# Interface edits in a nanobody designed against a DUF2922 protein

The target is a DUF2922 domain-containing protein from Marinilactibacillus.

Target sequence: MSTTLELRFKTGEGKSKTLGISQPVMGLDSEVVEAAMQKVVDQNMFEKEGVNLFESIKGARYVTRTVDELFETE

Starting nanobody, numbered sequentially: EVQLQASGGGLVQPGGSLRLSCAASGIISDGFLMSWYRQAPGKQREVVATIIFGGIPLYQDSVEGRFTISRDMAKNTVYLQMNSLKPEDTAVYFCNAFDLTRGGTDYWGQGTQVTVSS

All structures and binding changes described here are computed predictions, not measurements.

1. The candidate introduces Leu33→Arg in the binder's CDR1 and Phe98→Pro in CDR3. Both original residues rest against target Ala36 and Lys39, and Phe98 also against Ala35. The candidate is predicted to fall far below the reference, here the starting design. No reliable bound arrangement emerges. Arginine may be repelled by Lys39, while proline removes aromatic surface and constrains the backbone.

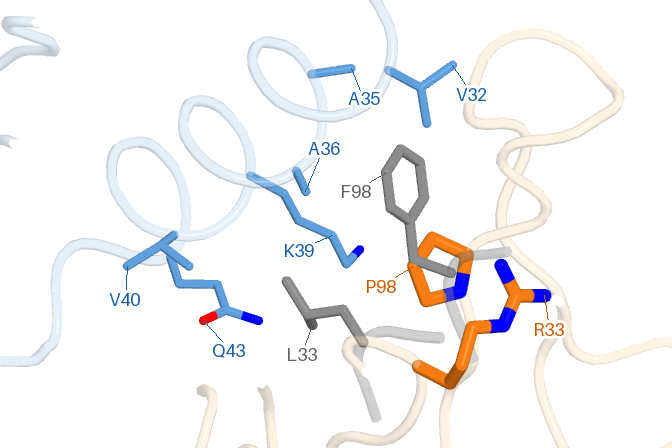
Leu33→Arg and Phe98→Pro, overlaid on the reference pose near target Ala35, Ala36 and Lys39, with old side chains gray, new ones orange and target residues blue. Throughout, dashed lines are the polar contacts of just the one model drawn; the description keeps to bonds found in a majority of the models.

2. Leu58→Trp and Tyr59→His alter CDR2, where Leu58 contacts target Leu19, Phe46 and Phe54, and Tyr59 grazes Met45 and Phe46. The pair produces much weaker predicted binding and is discarded. The model cannot place the binder with confidence. Tryptophan may be too bulky for this hydrophobic patch, although histidine could also contribute.

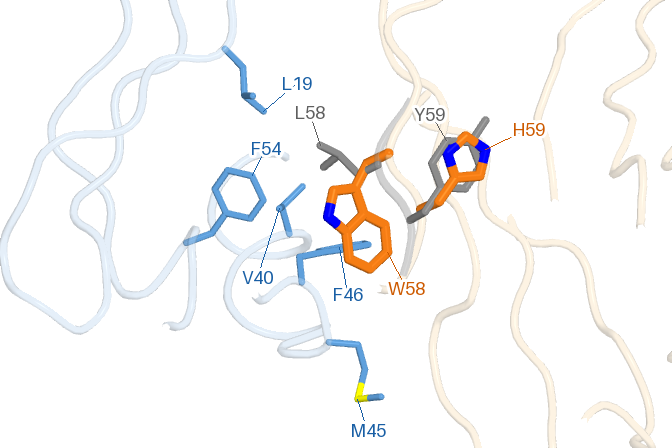
Leu58→Trp and Tyr59→His, overlaid on the reference pose beside target Leu19, Met45, Phe46 and Phe54.

3. Ser35→Ile replaces a CDR1 residue hydrogen-bonded to target Gln43, and Gly104→Pro a CDR3 residue with no lasting target contact. Predicted binding drops sharply, and the reference stands. No dependable complex is obtained. Isoleucine cannot supply the serine's hydrogen bond, and proline may distort the loop.

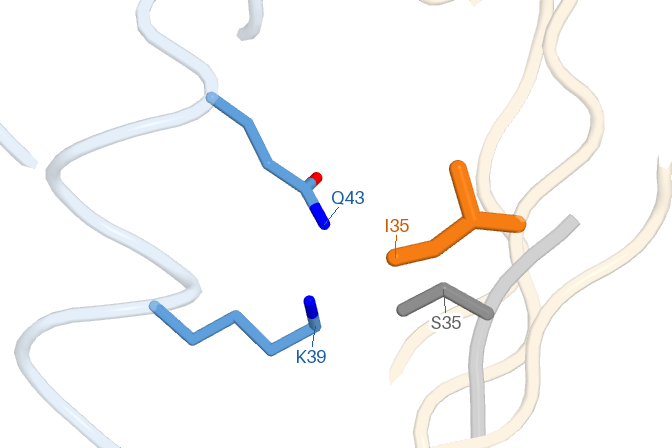
Ser35→Ile beside target Lys39 and Gln43.

4. Ser29→Leu changes a CDR1 residue that makes no regular contact, while Leu100→Asn changes a CDR3 residue lying against target Val32 and Ala36. The candidate is predicted to outperform the reference and replaces it. Asn100 keeps both contacts and adds target Ala35, whereas Leu29 remains unengaged. The compact amide may fit this helix surface better, but its contribution is not isolated.

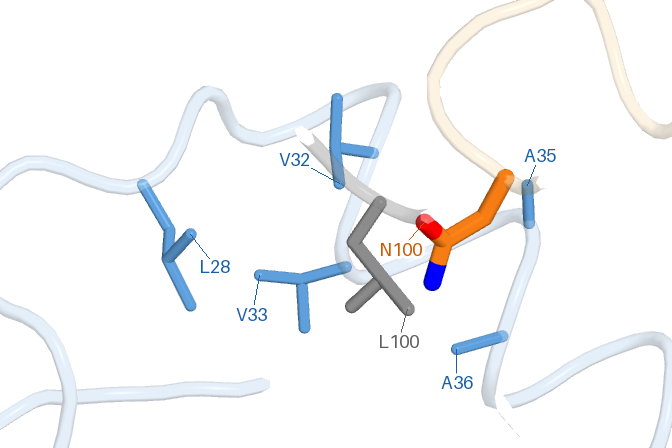
Leu100→Asn beside target Val32, Ala35 and Ala36.

5. Phe53→Met alters a CDR2 residue now contacting target Leu7, Ile21, Val33 and Ala36, and Gly104→Leu adds a side chain where there is no stable contact. The result is tighter predicted binding, and this candidate becomes the reference. Met53 retains only Ile21, and Leu104 just brushes target Ala35. These sparser contacts do not explain the gain.

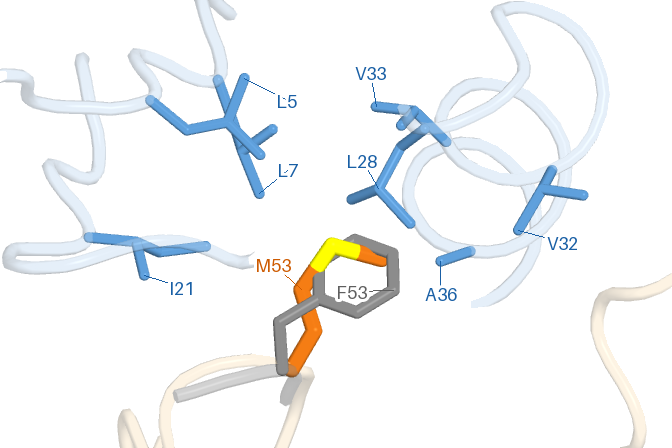
Phe53→Met among target Leu7, Ile21, Val33 and Ala36.

6. Asn96→Gln and Asp106→Gln both lie in CDR3. Asn96 grazes target Lys39, with which Asp106 forms a salt bridge. Predicted binding falls steeply, so neither edit is kept. Gln106 offers Lys39 only a neutral hydrogen bond, and Gln96 lightly touches Lys39 and Gln43. Binder Leu33, Leu58 and Phe98 lose contacts as others form elsewhere, suggesting a shifted fit alongside the lost charge pairing.

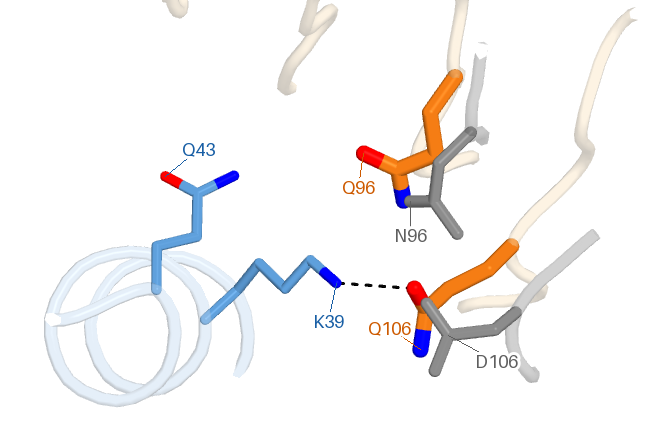
Asp106→Gln and Asn96→Gln beside target Lys39 and Gln43.

7. Gly54→Leu in CDR2 accompanies Asn96→Gln. The original residues make only glancing contact, with target Ile21 and Lys39 respectively. The candidate is predicted to underperform the reference by a wide margin and is dropped. Both new side chains remain marginal. Binder Phe32 gains contacts, but Asn100 loses the hydrogen bond it makes in the reference to the backbone of target Val32. Gln96 is shared with the previous candidate, so the longer amide is a suspect, though an unproven one.

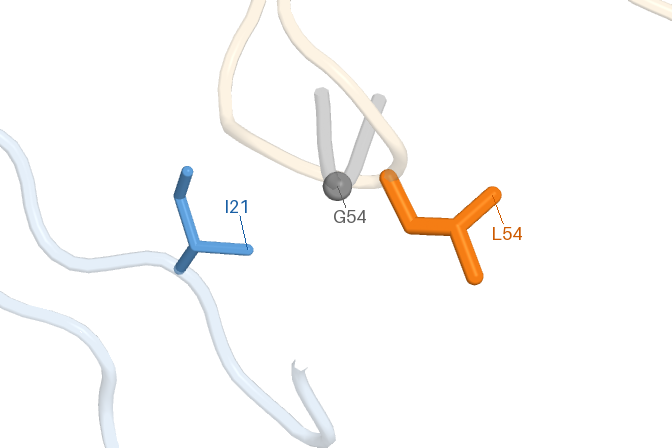
Gly54→Leu beside target Ile21.

8. Asp30→Tyr and Leu33→Ile modify CDR1, where Asp30 has no persistent partner and Leu33 meets target Ala36 and Lys39. The pair leaves predicted binding essentially unaltered, and the reference is retained. Ile33 preserves both contacts, as might be expected of a leucine isomer. Tyr30 reaches target Val25 without evident net benefit.

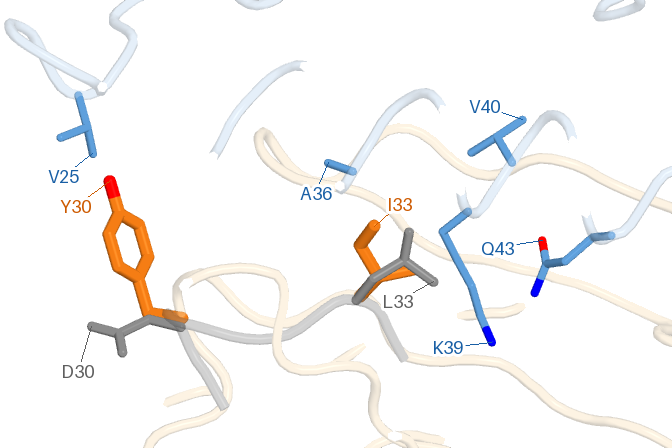
Leu33→Ile and Asp30→Tyr with target Val25, Ala36 and Lys39.

9. Ser35→Leu and Asn100→Ala replace residues that hydrogen-bond to target Gln43 and the Val32 backbone respectively; Asn100 also lies against Ala35 and Ala36. Predicted binding drops markedly, and the candidate is set aside. Its placement on the target is uncertain. Neither new side chain can form a hydrogen bond, which plausibly loosens both ends of the contacted helix.

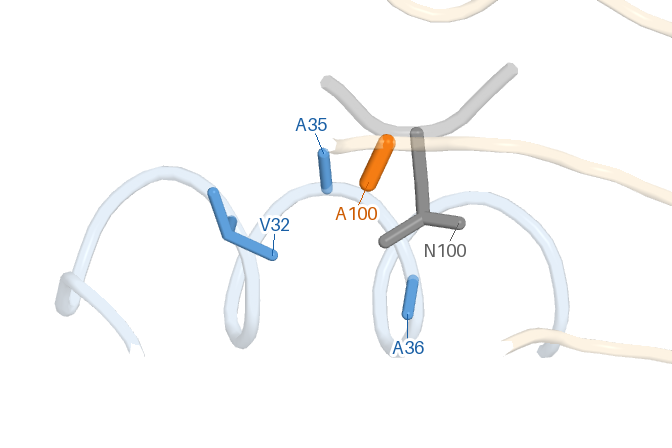
Asn100→Ala beside target Val32, Ala35 and Ala36.

10. Asn96→Met and Phe98→Gln change CDR3 around target Lys39, which Asn96 skims and Phe98 rests against. The candidate is predicted to underperform the reference, which stays in place. Met96 packs against Lys39, and Gln98 hydrogen-bonds to the backbone of target Ala35. Binder Asn100, however, loses its hydrogen bond and its packing on the helix, a cost that the new contacts apparently fail to offset.

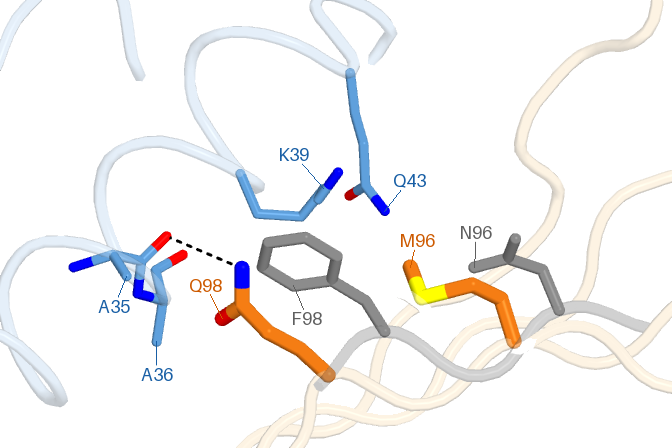
Phe98→Gln and Asn96→Met beside target Ala35, Ala36 and Lys39.

11. Thr50→Val and Ile56→Leu are CDR2 edits that preserve size. Thr50 hydrogen-bonds to target Gln43, and Ile56 contacts Leu19 and Ile21. They produce far weaker predicted binding and are not retained. Val50 scarcely reaches Gln43, and Leu56 keeps only Leu19. Valine mimics threonine's shape without its hydroxyl, so the missing hydrogen bond is a likely cause, alongside the reduced packing.

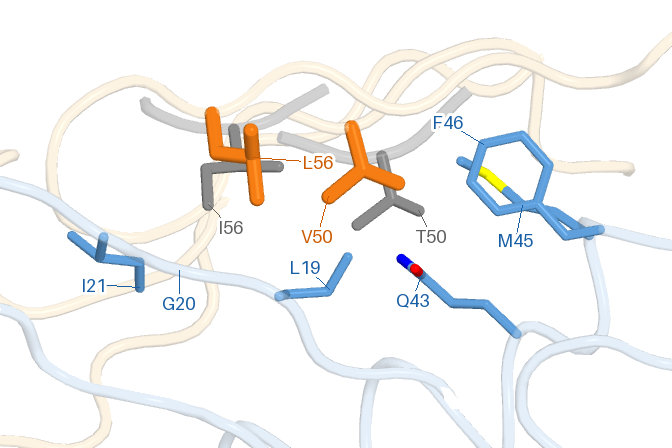
Ile56→Leu and Thr50→Val near target Leu19, Ile21 and Gln43.

12. Ile52→Phe enlarges a CDR2 residue that only skims target Leu7, Leu19 and Val40, while Gly103→Ser alters a CDR3 residue without steady contact. Predicted binding rises, making this the new reference. Phe52 nestles among target Leu7, Phe9 and Leu19 on the strands and Ala36, Met37 and Val40 on the helix. Binder Met53 trades Ile21 for Leu7, Val33 and Ala36, while Ile56 and Leu58 each shed some packing. Since Ser103 remains unengaged, the gain probably comes from the ring filling this hydrophobic pocket.

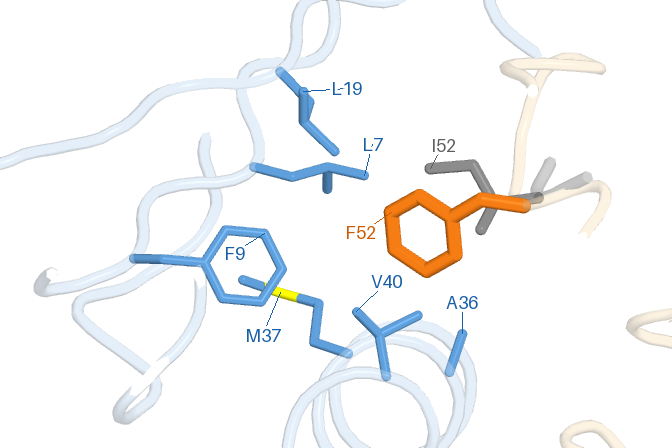
Ile52→Phe among target Leu7, Phe9, Leu19, Ala36, Met37 and Val40.

13. Ser35→Ala and Asp106→Met replace the binder's hydrogen-bond partner for target Gln43 and its salt-bridge partner for Lys39. The candidate is predicted to rank far below the reference and is discarded. No well-defined complex results. Alanine is too small to suggest crowding, so the loss of one or both polar links is the likelier explanation.

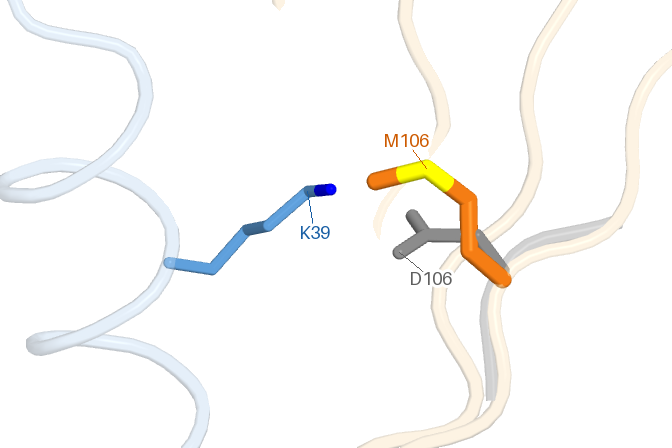
Asp106→Met, overlaid on the reference pose beside target Lys39.

14. Thr50→Asp alters a residue hydrogen-bonded to target Gln43, and Phe98→Leu one resting on Lys39. The outcome is weaker predicted binding, leaving the reference unchanged. Asp50 still bonds to Gln43, and Leu98 contacts target Ala35 and Ala36 instead of Lys39. Although binder Phe32 gains packing, Ser35 loses its bond to Gln43, and Phe52 loses target Phe9 and Ala36. Preserving one hydrogen bond seems insufficient when the surrounding fit shifts.

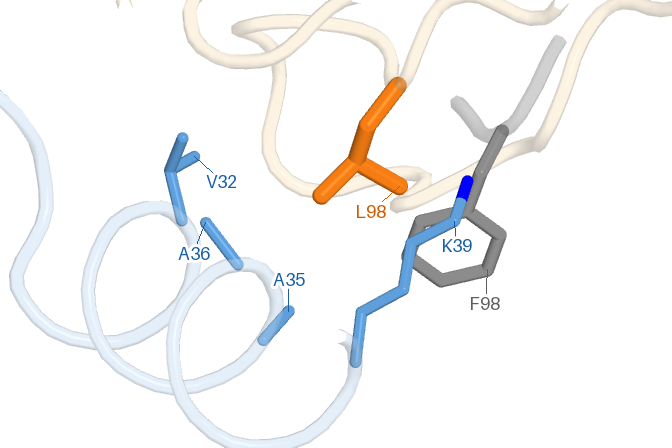
Phe98→Leu beside target Ala35, Ala36 and Lys39.

15. Phe98→Asp and Thr101→Trp change CDR3 residues that lie against target Lys39 and Val32 respectively. Predicted binding declines severely, and both edits are abandoned. The model finds no convincing docking arrangement. Aspartate could in principle pair with lysine, but it cannot cover the lysine's hydrocarbon stem as a ring does, and tryptophan may crowd Val32.

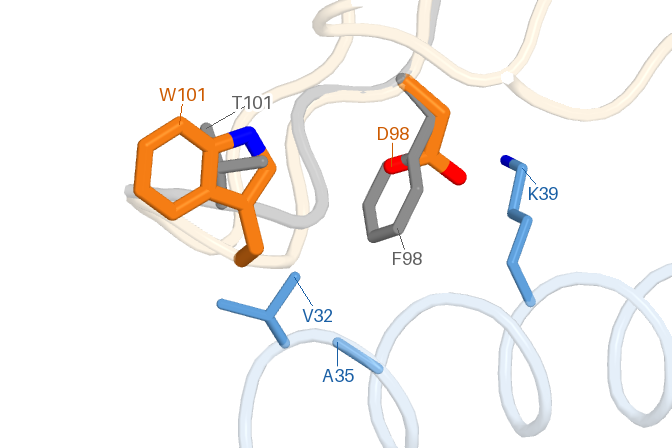
Thr101→Trp and Phe98→Asp, overlaid on the reference pose beside target Val32, Ala35 and Lys39.

16. Leu33→Ile is combined with Phe52→His. Leu33 contacts target Ala36 and Lys39, and Phe52 occupies the pocket between the strands and helix. The candidate is predicted to fall well short of the reference by a large margin and is not kept. No trustworthy binding mode appears. Because Ile33 was tolerated in candidate 8, suspicion falls on histidine, whose polar ring is poorly suited to a hydrophobic pocket.

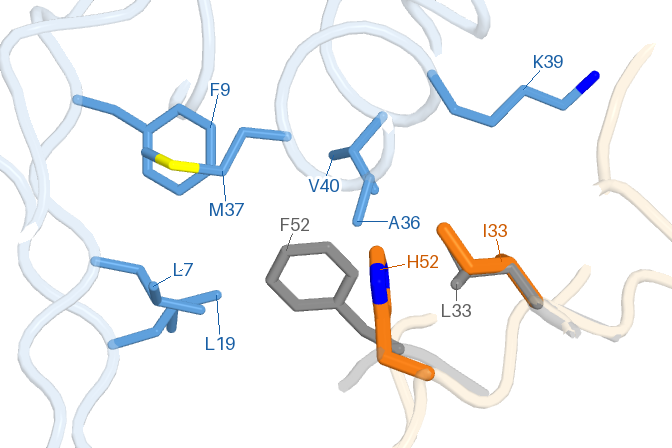
Phe52→His and Leu33→Ile, overlaid on the reference pose near target Leu7, Phe9, Leu19, Ala36, Lys39 and Val40.

Candidate 12 is the best design overall, carrying Ser29→Leu, Ile52→Phe, Phe53→Met, Leu100→Asn, Gly103→Ser and Gly104→Leu. Its interface is modelled with confidence, and its predicted binding far exceeds that of the starting design.

Final sequence: EVQLQASGGGLVQPGGSLRLSCAASGIILDGFLMSWYRQAPGKQREVVATIFMGGIPLYQDSVEGRFTISRDMAKNTVYLQMNSLKPEDTAVYFCNAFDNTRSLTDYWGQGTQVTVSS

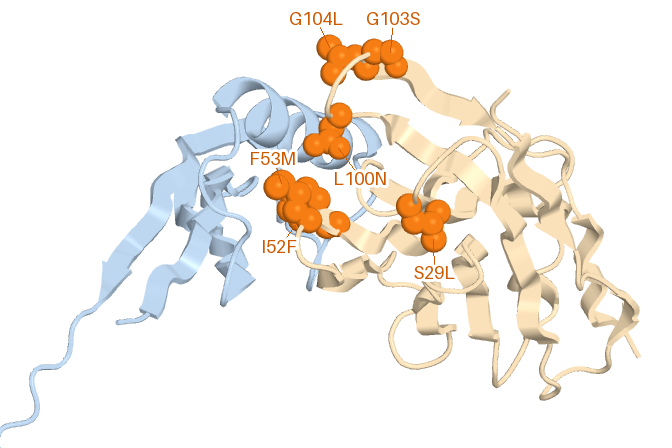
The final complex, with the target pale blue, the binder pale orange and side chains that differ from the start shown as orange spheres.

Because all edits came in pairs, preferences at individual positions remain inferences. The predictions favor a nonpolar aromatic ring at binder position 52, filling the pocket between the target's strands and helix, with methionine beside it at 53. They also favor Leu58 against target Val40, Phe46 and Phe54, and leucine or isoleucine at 33. The unedited framework residues Glu46, Val47 and Gln60 cover target Met45, and Glu64 pairs with target Lys48.

Along the target helix, the predictions favor specific partners. Gln43 is served by the hydroxyls of binder Ser35, Tyr37 and Thr50, and Lys39 by the charge of Asp106 and the ring of Phe98. The Val32 backbone is met by the small amide of Asn100. The changes to avoid, on this computed evidence, are nonpolar replacements at 35, 50 or 106, a polar ring at 52, lengthening Asn96 and replacing Phe98.